# Antibody mutations at the interface with histidine triad nucleotide-binding protein

The target is histidine triad nucleotide-binding protein: MQNKHLFTIILIFQFLVGFAQSKEYQAKKERKIKQGSVFTKIIKKELPATILYEDKDVIAFLPIRLQSKVHVLIVPKKEIPTINDINEKDAMLLGKLFLVAKKIAKEKGVAETGYRLSMNINEDAGQSVFHLHMHLLGGEKLGPMVQINK

The starting antibody Fv, with VH and VL each numbered sequentially: VH: EVQLVQSGAEVKKPGASVKVSCKASGYTITNFWTHWVRQAPGQGLEWIGGIWIERGKEKYRQKFQGRVTMTADTSTSTVYMELSSLRSEDTAVYYCARLSYVVTPGDEAVFFDVWGQGTLVTVSS VL: DVQVTQSPSSLSASVGDRVTITCRSSQSIEGNKDYWGLSWYLHKPGKAPQLLIYEVSKRASGVPDRFSGSGSGTDFTLTISSLQPEDFATYYCMQLGAKSTTFGQGTKVEIK

Modelled complex:
């Protein structure tokens, strides 16, 4: 009897002691969402970018500082802060990001040699732009998927 | 290397115009805002305005509206700022600057990353 | 338009001193859609301005670790932890906005 209640309390405590973002990061995230992002300025044509693809739903452009020989940002025009903020009606839009990635990978000559598609969500992944976006990286051997800094 | 090189010093009379050039190298000028900032003797930095040539977009500080024109020649990678109806208070060092941004993991910002060396414009009777 | 005020307007310091410069904006950066950035620039006579700090606290490439920025809302600080001979210059904070850009009046750091 007593072990059943203790096990239940331990299980509830384990669910409540999940990973959490720092207070500083959460405050910065909330501020940046309200302000709008650099990507919103590019979509609204207030800030320039080298655009590689654009339609009514998606824009793809070069970052100013490349992380690999091929590096493209693929961005839905809808302002969605993170993947945690999507809903089921966004499924077609999200699928379109991968179709644009396929097209760009072929145009950039990395379809056969290989490329990485990457999204960073929240603090542990290093997200700093709270407008959903996908990195396409390639054109050279890429490092490990993860390298934990100490 | 990304550089901005400006035209040489100018001496003008009141009521004249001056056209300062800003030649860019190491990047494509149509892909960035170019802004202009001046510093009068004994004063701080003062923003004048900016231009984004590809979209034909311009911003000007209110006090310069109607006296300043910004243009470019993409074949020579040069941005120009022309200030008309010069007065003695327009005596200053004029700087061009590139507006840039970063969007890397952990970093998102907009700032002036590259500046020209400055052009002294002297307006005297 | 945004007003940006620096304090002090000038200061005298010795090599090795900690220097603190403050910047106050008339418009908070918190949730402000017209806000594009807050940065600090170093300016020496006869030289172009040089970016030191962008987005409140990020050091520009090649800027020594002795320079740091902080702040939120309307109040921002540039700190030089141990002043070096090459640090005697005028320092400007700047608020970049969607419609206009405003520099503070500058803080001249002089050798004591």
């Amino acid at each position: 009897m007593q072990n059943k209640h203790l096990f239940t309390i331990i299980l509830i405590f384990q669910f409540l002691v999940g990973f959490a973002q720092s207070k500083e990061y959460q405050a910065k995230k909330e501020r940046k969402i309200k302000q709008g992002s650099v990507f919103t300025k590019i979509i609204k044509k207030e800030l320039p970018a080298t655009i590689l693809y654009e339609d009514k739903d998606v824009i793809a452009f070069l970052p100013i500082r490349l992380q690999s020989k091929v590096h493209v940002l693929i961005v839905p025009k809808k302002e969605i802060p993170t993947i945690n903020d999507i809903n089921e009606k966004d499924a077609m839009l999200l699928g379109k990001l991968f179709l644009v990635a396929k097209k760009i990978a072929k145009e950039k000559g990395v379809a056969e040699t290989g490329y990485r598609l990457s999204m960073n969500i929240n603090e542990d992944a290093g997200q700093s732009v709270f407008h959903l976006h996908m990195h396409l990286l390639g054109g050279e051997k890429l490092g490990p998927m993860v390298q934990i800094n100490k | 290397e990304v550089q901005l090189v400006q035209s040489g010093a100018e001496v003008k009379k009141p009521g004249a115009s001056v056209k300062v050039s800003c030649k860019a190298s190491g990047y494509t000028i149509t892909n960035f805002w170019t802004h202009w900032v001046r510093q009068a003797p004994g004063q701080g930095l003062e923003w004048i305005g900016g231009i984004w040539i590809e979209r034909g977009k311009e911003k000007y500080r209110q006090k310069f509206q109607g006296r300043v024109t910004m243009t470019a020649d993409t074949s020579t990678s040069t941005v120009y700022m022309e200030l008309s109806s010069l007065r003695s208070e327009d005596t200053a060092v004029y700087y061009c600057a590139r507006l840039s941004y970063v969007v890397t993991p952990g970093d998102e910002a907009v700032f002036f990353d590259v500046w020209g060396q400055g052009t002294l414009v002297t307006v005297s009777s | 338009d945004v007003q940006v005020t620096q304090s002090p307007s000038s200061l005298s310091a010795s090599v090795g001193d900690r220097v603190t410069i403050t910047c106050r904006s008339s418009q908070s950066i918190e949730g402000n859609k017209d806000y594009w950035g807050l940065s600090w620039y170093l300016h020496k006579p006869g030289k172009a301005p040089q970016l030191l700090i962008y987005e409140v606290s990020k050091r520009a490439s090649g800027v020594p670790d002795r320079f740091s920025g902080s702040g939120s809302g309307t109040d921002f600080t540039l700190t030089i932890s141990s002043l070096q001979p090459e640090d005697f210059a005028t320092y400007y904070c700047m608020q970049l906005g969607a419609k206009s850009t405003t520099f503070g009046q500058g803080t001249k750091v002089e050798i004591k």

Every structure and every change in binding described here is a computed prediction rather than a measurement.

## CDR-H3 and the hydrophobic patch

Is the predicted effect of VH S100R+Y101R on affinity positive, negative or null?

Strongly negative, so the starting design remains the incumbent, the best design so far. VH S100 only grazes target I64, but VH Y101 rests against a hydrophobic patch formed by target V38, I42, L47 and I64. The mutant cannot be placed reliably on the target, so its contacts are unknown. Two positive charges are probably a poor match for so nonpolar a surface.

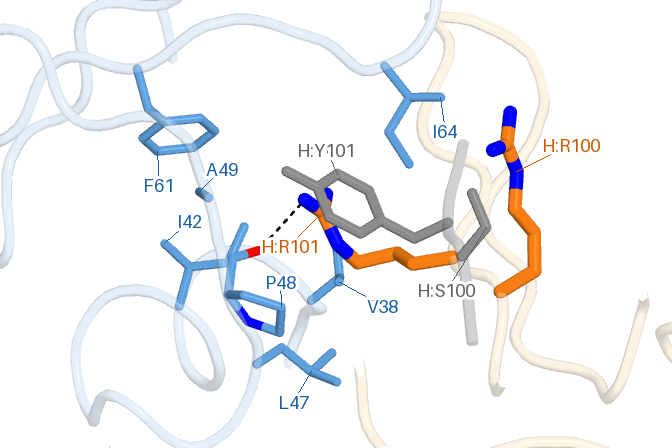
VH S100R+Y101R, with old side chains in gray, new ones in orange, and target residues, including V38, I42, L47 and I64, in blue. Throughout, dashed lines are the polar contacts of just the one model drawn; some don't hold up in repeat predictions, and the text doesn't count them.

## The charged pair K45 and E46 on the target

Could you check whether VH R55L + VL A98K is predicted to be a better binder than the incumbent?

Yes, it is, and both mutations carry forward. In CDR-H2, leucine keeps the packing that VH R55 makes against target K45 while removing a positive charge beside it. In CDR-L3, VL A98 has no stable contact, whereas lysine lies against target E46 and forms a salt bridge. Both changes make electrostatic sense, but this step does not separate them.

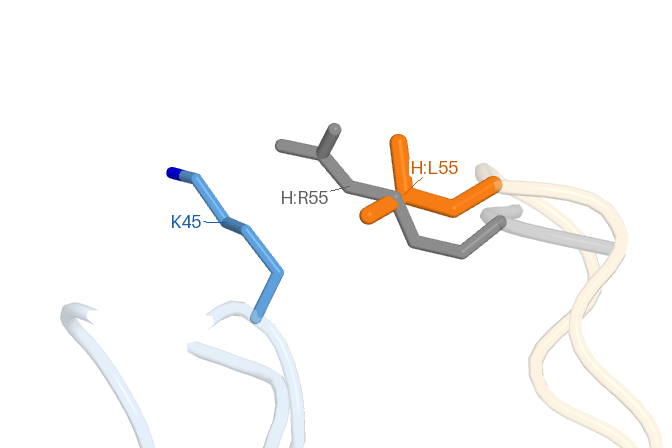
VH R55L beside target K45.

## The CDR-H3 tip and the VH aromatics

Would VH G106Y be preferred over the incumbent for engaging the target?

No, the incumbent is predicted to bind better. VH G106, at the tip of CDR-H3, shares a backbone-to-backbone hydrogen bond with target G126. The tyrosine's backbone bonds to target K28 instead, and VL Y35 loses its packing against target Q35. In this version of the loop, glycine's flexibility may help the tip settle.

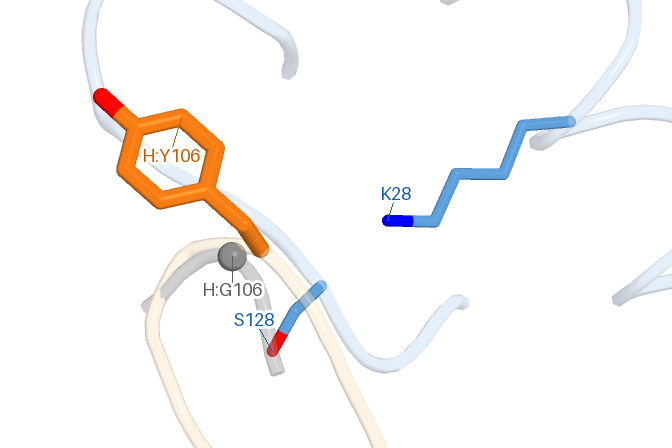
VH G106Y with target K28 and S128.

Is VH W52G+Y101I+T104Q+P105Q bad news for binding?

Yes, predicted binding suffers badly. VH W52 spreads its ring over target K45, E46, L47 and P48, and glycine keeps none of that packing. Isoleucine at VH 101 stays on the hydrophobic patch but misses target I42. The two glutamines give up the backbone hydrogen bond from VH T104 to target S128 and the packing of VH P105 against target G126. Lost aromatic surface is a plausible cause, though no mutation is isolated.

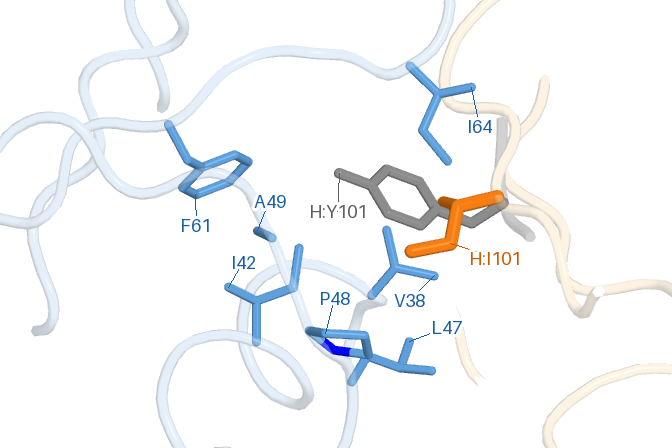
VH Y101I among target residues including V38, I42, L47 and I64.

Is the expected effect of VH W33F+Y101W+E108A+V110M on affinity positive, negative or null?

Negative, by a wide margin. Phenylalanine at VH 33 still meets target P48, but loses tryptophan's contact with L47 and its hydrogen bond to the E46 backbone. Alanine at VH 108 gives up a salt bridge to target K32, hydrogen bonds to K32 and V38, and close packing. Meanwhile, VH W101 adds contacts with target P48, F61 and P63, and VH M110 reaches target K41 as well as L47. The extra packing apparently cannot make up for the losses.

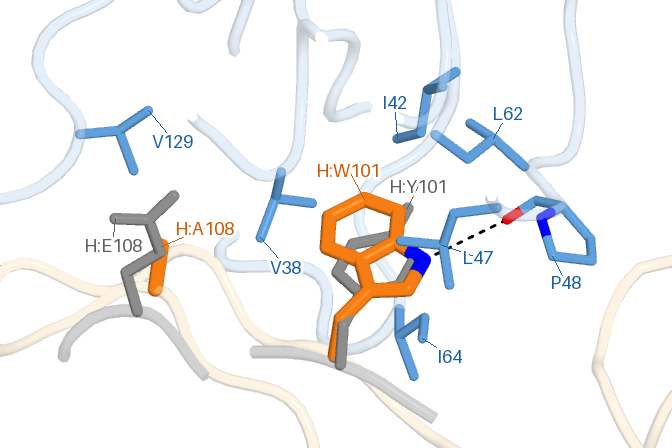
VH Y101W+E108A with target residues including V38, L47, P48, I64 and V129.

## CDR-L1 and the flank of CDR-H3

Could you tell me whether the VL G31A version is a better binder than the incumbent?

No, they are predicted to be on par, and the incumbent stays. VL G31 only brushes target R31, K34 and Q35, and alanine makes no lasting contact. A methyl group at this edge of the interface seems to matter little.

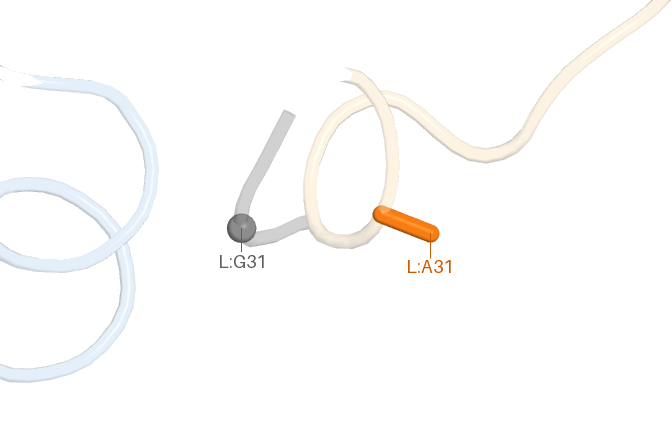
VL G31A, with the old binder overlaid on the new pose and no target residue near enough to draw.

Would VH E108D + VL I29L be preferred over the incumbent?

No, the incumbent has the better modelled binding. The shorter aspartate keeps glutamate's contacts with target K32, S37, V38 and V129. Nearby, however, VH V103 leaves target V129, and VH G106 trades its hydrogen bond to target G126 for one to S128. Leucine at VL 29 loses a backbone hydrogen bond to target Q35. Even conservative mutations can evidently shift their neighbors, and either could be responsible here.

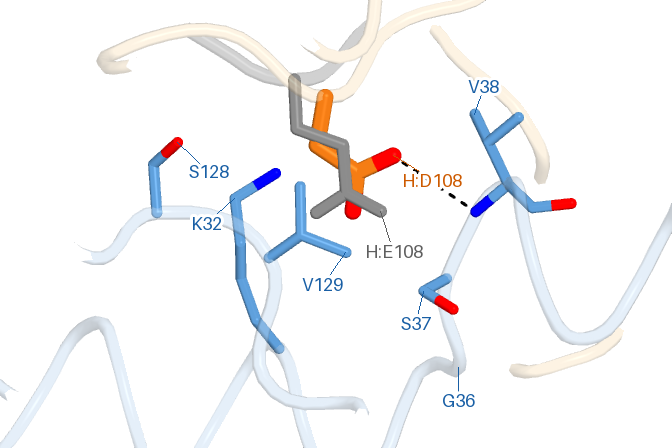
VH E108D with target residues including K32, S37, V38 and V129.

Plainly put, is VH V110I bad news for binding?

No, good news: predicted binding rises, and this variant becomes the incumbent. Valine touches target L47, whereas isoleucine, one carbon larger, sits against target V38 and K41. VL W36 also loses its contact with target L47. The gain belongs to this one mutation and probably reflects a snugger nonpolar fit against the target's helix.

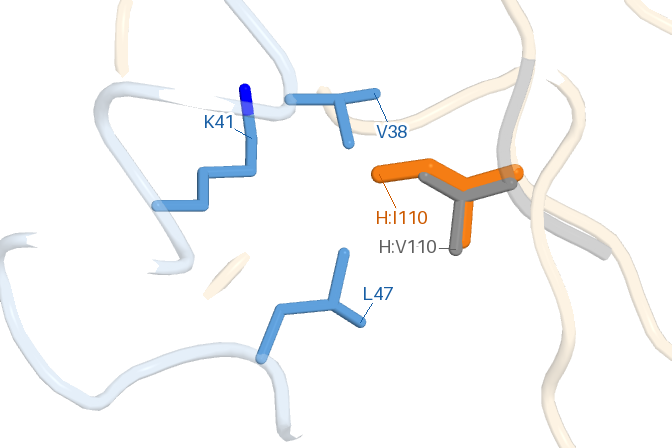
VH V110I with target V38, K41 and L47.

## CDR-H3 between the target's helix and loop

With VH I110 in place, is the predicted effect of VH G106Y positive, negative or null?

Negative again. The backbone hydrogen bond to target G126 disappears, and tyrosine only skims target K28, G126 and S128. VH E108 gains packing against target S37, but the new ring finds no firm partner, which may be why the exchange does not pay.

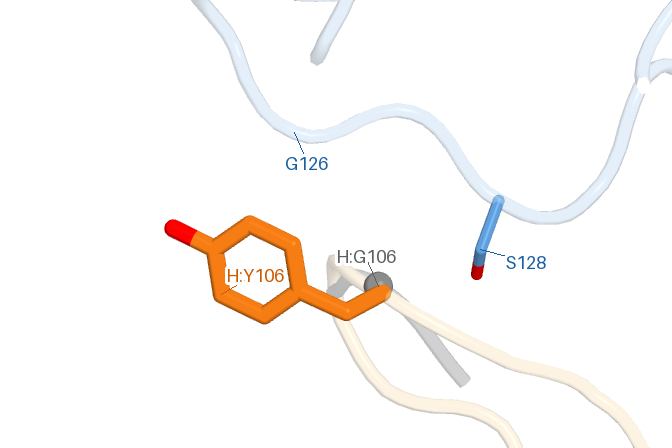
VH G106Y with target G126 and S128.

Could you check whether VH E108M makes a better binder than the incumbent?

No, it is predicted to be a far poorer one. Methionine lies against target S37, V38 and V129, but lacks glutamate's salt bridge to K32 and its hydrogen bonds to K32 and the V38 backbone. VH T104 and G106 also lose their hydrogen bonds to the target. This suggests that the carboxylate anchors the loop in a way that packing alone cannot.

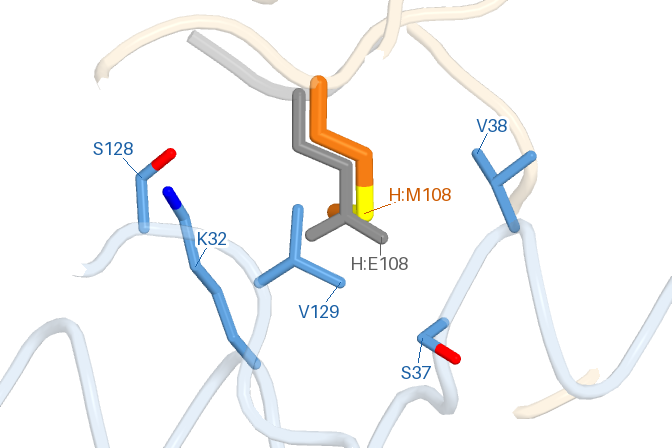
VH E108M with target K32, S37, V38, S128 and V129.

Would VH N31P+E108D + VL I29L+K98P be preferred for engaging the target?

No, the incumbent is expected to bind far better. The prolines remove the hydrogen bond from VH N31 to target T50 and the salt bridge from VL K98 to target E46. This time aspartate at VH 108 only packs against target V38 and V129, without glutamate's polar bonds, and VL L29 again lacks the hydrogen bond to target Q35. The cost is probably shared among these lost links.

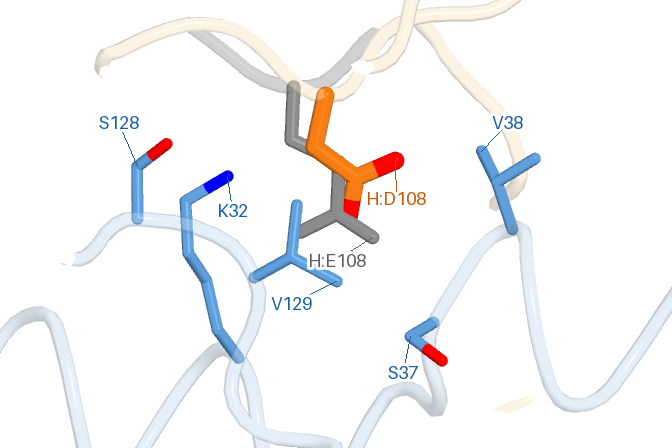
VH E108D with target K32, S37, V38, S128 and V129.

Is VH E108A, on its own, bad news for binding?

Yes, predicted binding suffers. Alanine keeps only the contact with target V129, losing the bonds to K32 and V38, and VH T104 again lets go of target S128. The drop is smaller than with methionine, perhaps because a bulky side chain that cannot make the polar bonds disturbs this site more than a small one.

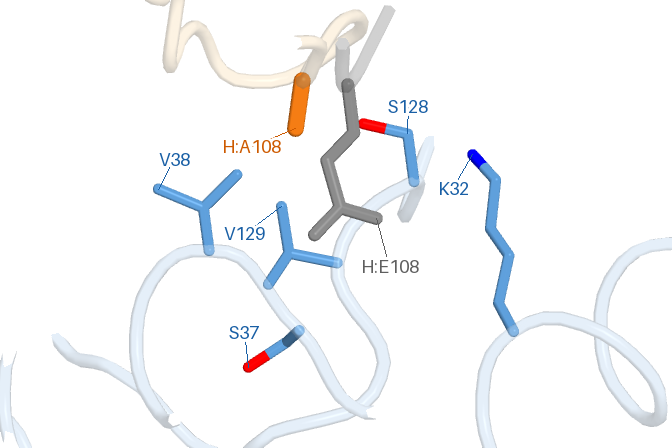
VH E108A with target K32, S37, V38, S128 and V129.

## The hydrophobic patch and the basic helix

Is the computed effect of VH N31Y+F32S+Y101R + VL K33R on affinity positive, negative or null?

Sharply negative. In CDR-H1, VH 31 loses its hydrogen bond to target T50, and VH 32 its packing against target I64. Arginine at VH 101 touches target I42 and I64 but no longer V38 or L47. VL R33 keeps lysine's contact with target Q35 and adds hydrogen bonds to the I33 and K34 backbones and a salt bridge to E79, though it nears the positive K44. Taking two aromatic rings off the hydrophobic patch probably outweighs those additions.

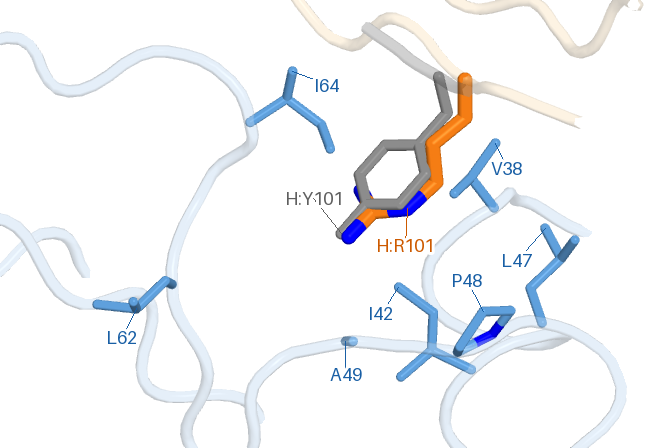
VH Y101R among target residues including V38, I42, L47 and I64.

Could you tell me whether VH L99V+D107S + VL G31Q+E55W improves on the incumbent?

No, it is modelled as a much poorer binder. VL E55, in CDR-L2, forms salt bridges with target R31 and K32, while tryptophan merely leans on K32. Serine at VH 107 turns a faint contact with target S128 into a backbone hydrogen bond. VH 99 and VL 31 have little contact before or after. Losing the acid that faces this basic helix is the likeliest cause, although it is not tested alone.

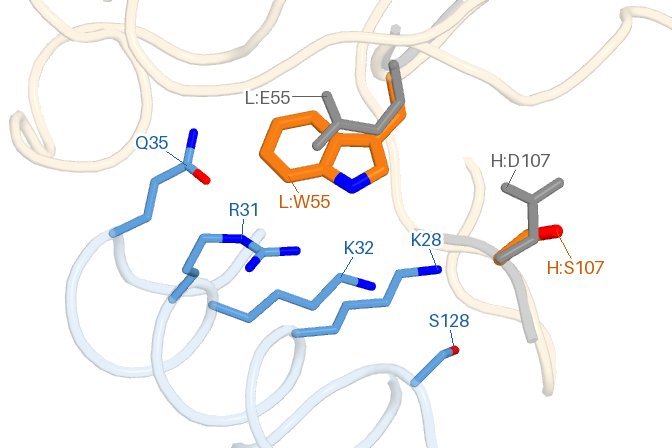
VL E55W and VH D107S with target K28, R31, K32, Q35 and S128.

## The CDR-H3 tip and the CDR-L1 edge

Would VH L55R+T104E+G106Y + VL K33R be preferred over the incumbent?

Yes, it is predicted to bind better, and all four mutations carry forward. Where VH T104 offers a backbone hydrogen bond to target S128, glutamate bonds to target N120, H133 and H135 and to the backbones of S128 and V129. A carboxylate suits such a cluster of hydrogen-bond donors. VH Y106 gives up glycine's bond to target G126, but now lies against R65 and hydrogen-bonds to Q67. Since VH G106Y loses twice alone, its fit probably depends on the accompanying mutations.

VH D107 also gains a salt bridge to target K28, and VL R33 again reaches target E79 and the K34 backbone. VH L55R restores the starting arginine, positive charge and all, beside target K45, so that repulsion appears tolerable. No single mutation can be given the credit.

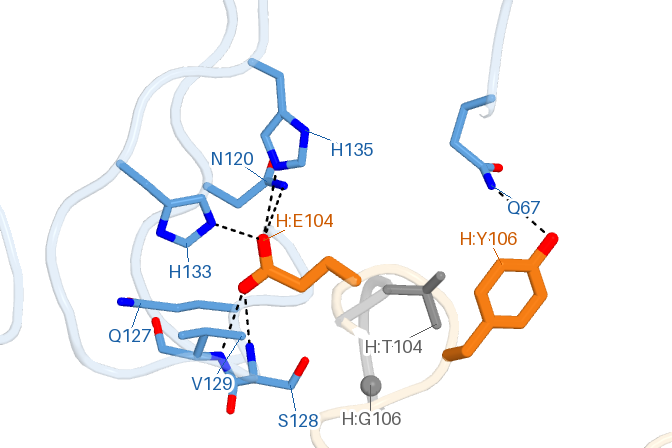
VH T104E+G106Y with target residues including Q67, N120, S128, H133 and H135.

Frankly, is VH D107Q + VL R33M bad news for binding?

Yes, expected binding falls, and the incumbent stays. Glutamine at VH 107 exchanges the salt bridge to target K28 for a backbone hydrogen bond to S128. Methionine at VL 33 still touches target Q35 but loses the bonds to E79 and K34, and VH Y106 loses its hydrogen bond to target Q67. Removing paired charges plausibly explains the decline, though the two mutations' shares are unknown.

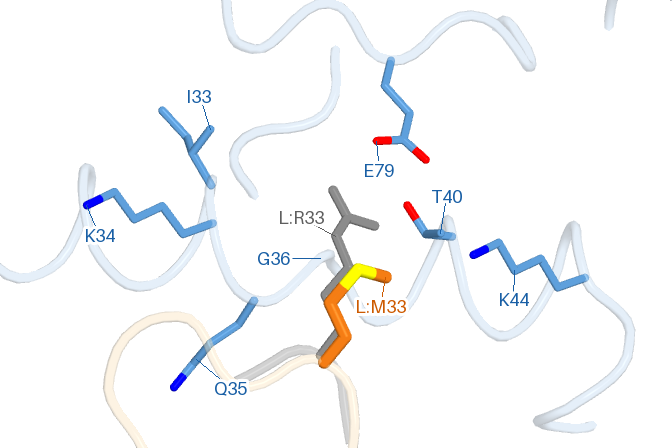
VL R33M with target residues including K34, Q35, K44 and E79.

## The whole interface

The best design overall carries VH T104E+G106Y+V110I + VL K33R+A98K. Its interface is modelled with confidence, and it is predicted to bind far better than the start.

Its sequence is: VH: EVQLVQSGAEVKKPGASVKVSCKASGYTITNFWTHWVRQAPGQGLEWIGGIWIERGKEKYRQKFQGRVTMTADTSTSTVYMELSSLRSEDTAVYYCARLSYVVEPYDEAIFFDVWGQGTLVTVSS VL: DVQVTQSPSSLSASVGDRVTITCRSSQSIEGNRDYWGLSWYLHKPGKAPQLLIYEVSKRASGVPDRFSGSGSGTDFTLTISSLQPEDFATYYCMQLGKKSTTFGQGTKVEIK

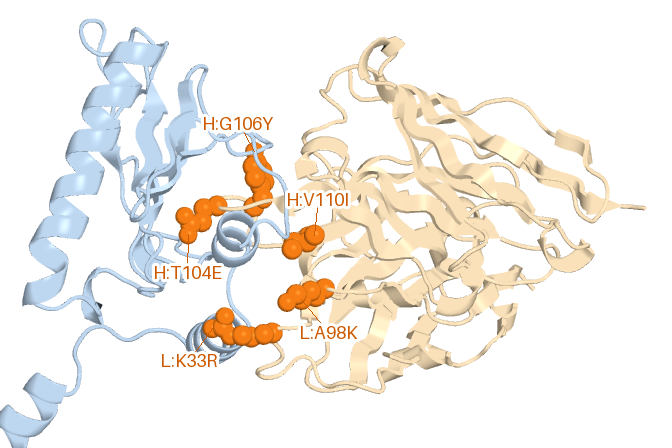
The final complex, with the target in pale blue, the binder in pale orange and side chains that differ from the start as orange spheres.

What does this target want from a binder?

Single mutations give the clearest evidence: the predictions favor glutamate at VH 108, bonded to target K32 and the V38 backbone, and isoleucine at VH 110, against target V38 and K41. Combined mutations suggest keeping the aromatic VH F32, W33, W52 and Y101 over the surface around target L47, P48 and I64.

The favored design also pairs charges: VL E55 with target R31 and K32, VH D107 with target K28, VL K98 with target E46, and VL R33 with target E79. At the CDR-H3 tip, it places VH E104 against target H133 and H135 and VH Y106 against target R65 and Q67, a pairing supported only as part of a larger change.

The predictions disfavor replacing VH E108, and adding tyrosine at VH 106 by itself. They also go against combinations that put arginine on the hydrophobic patch, strip away aromatic rings or trade salt bridges for nonpolar bulk.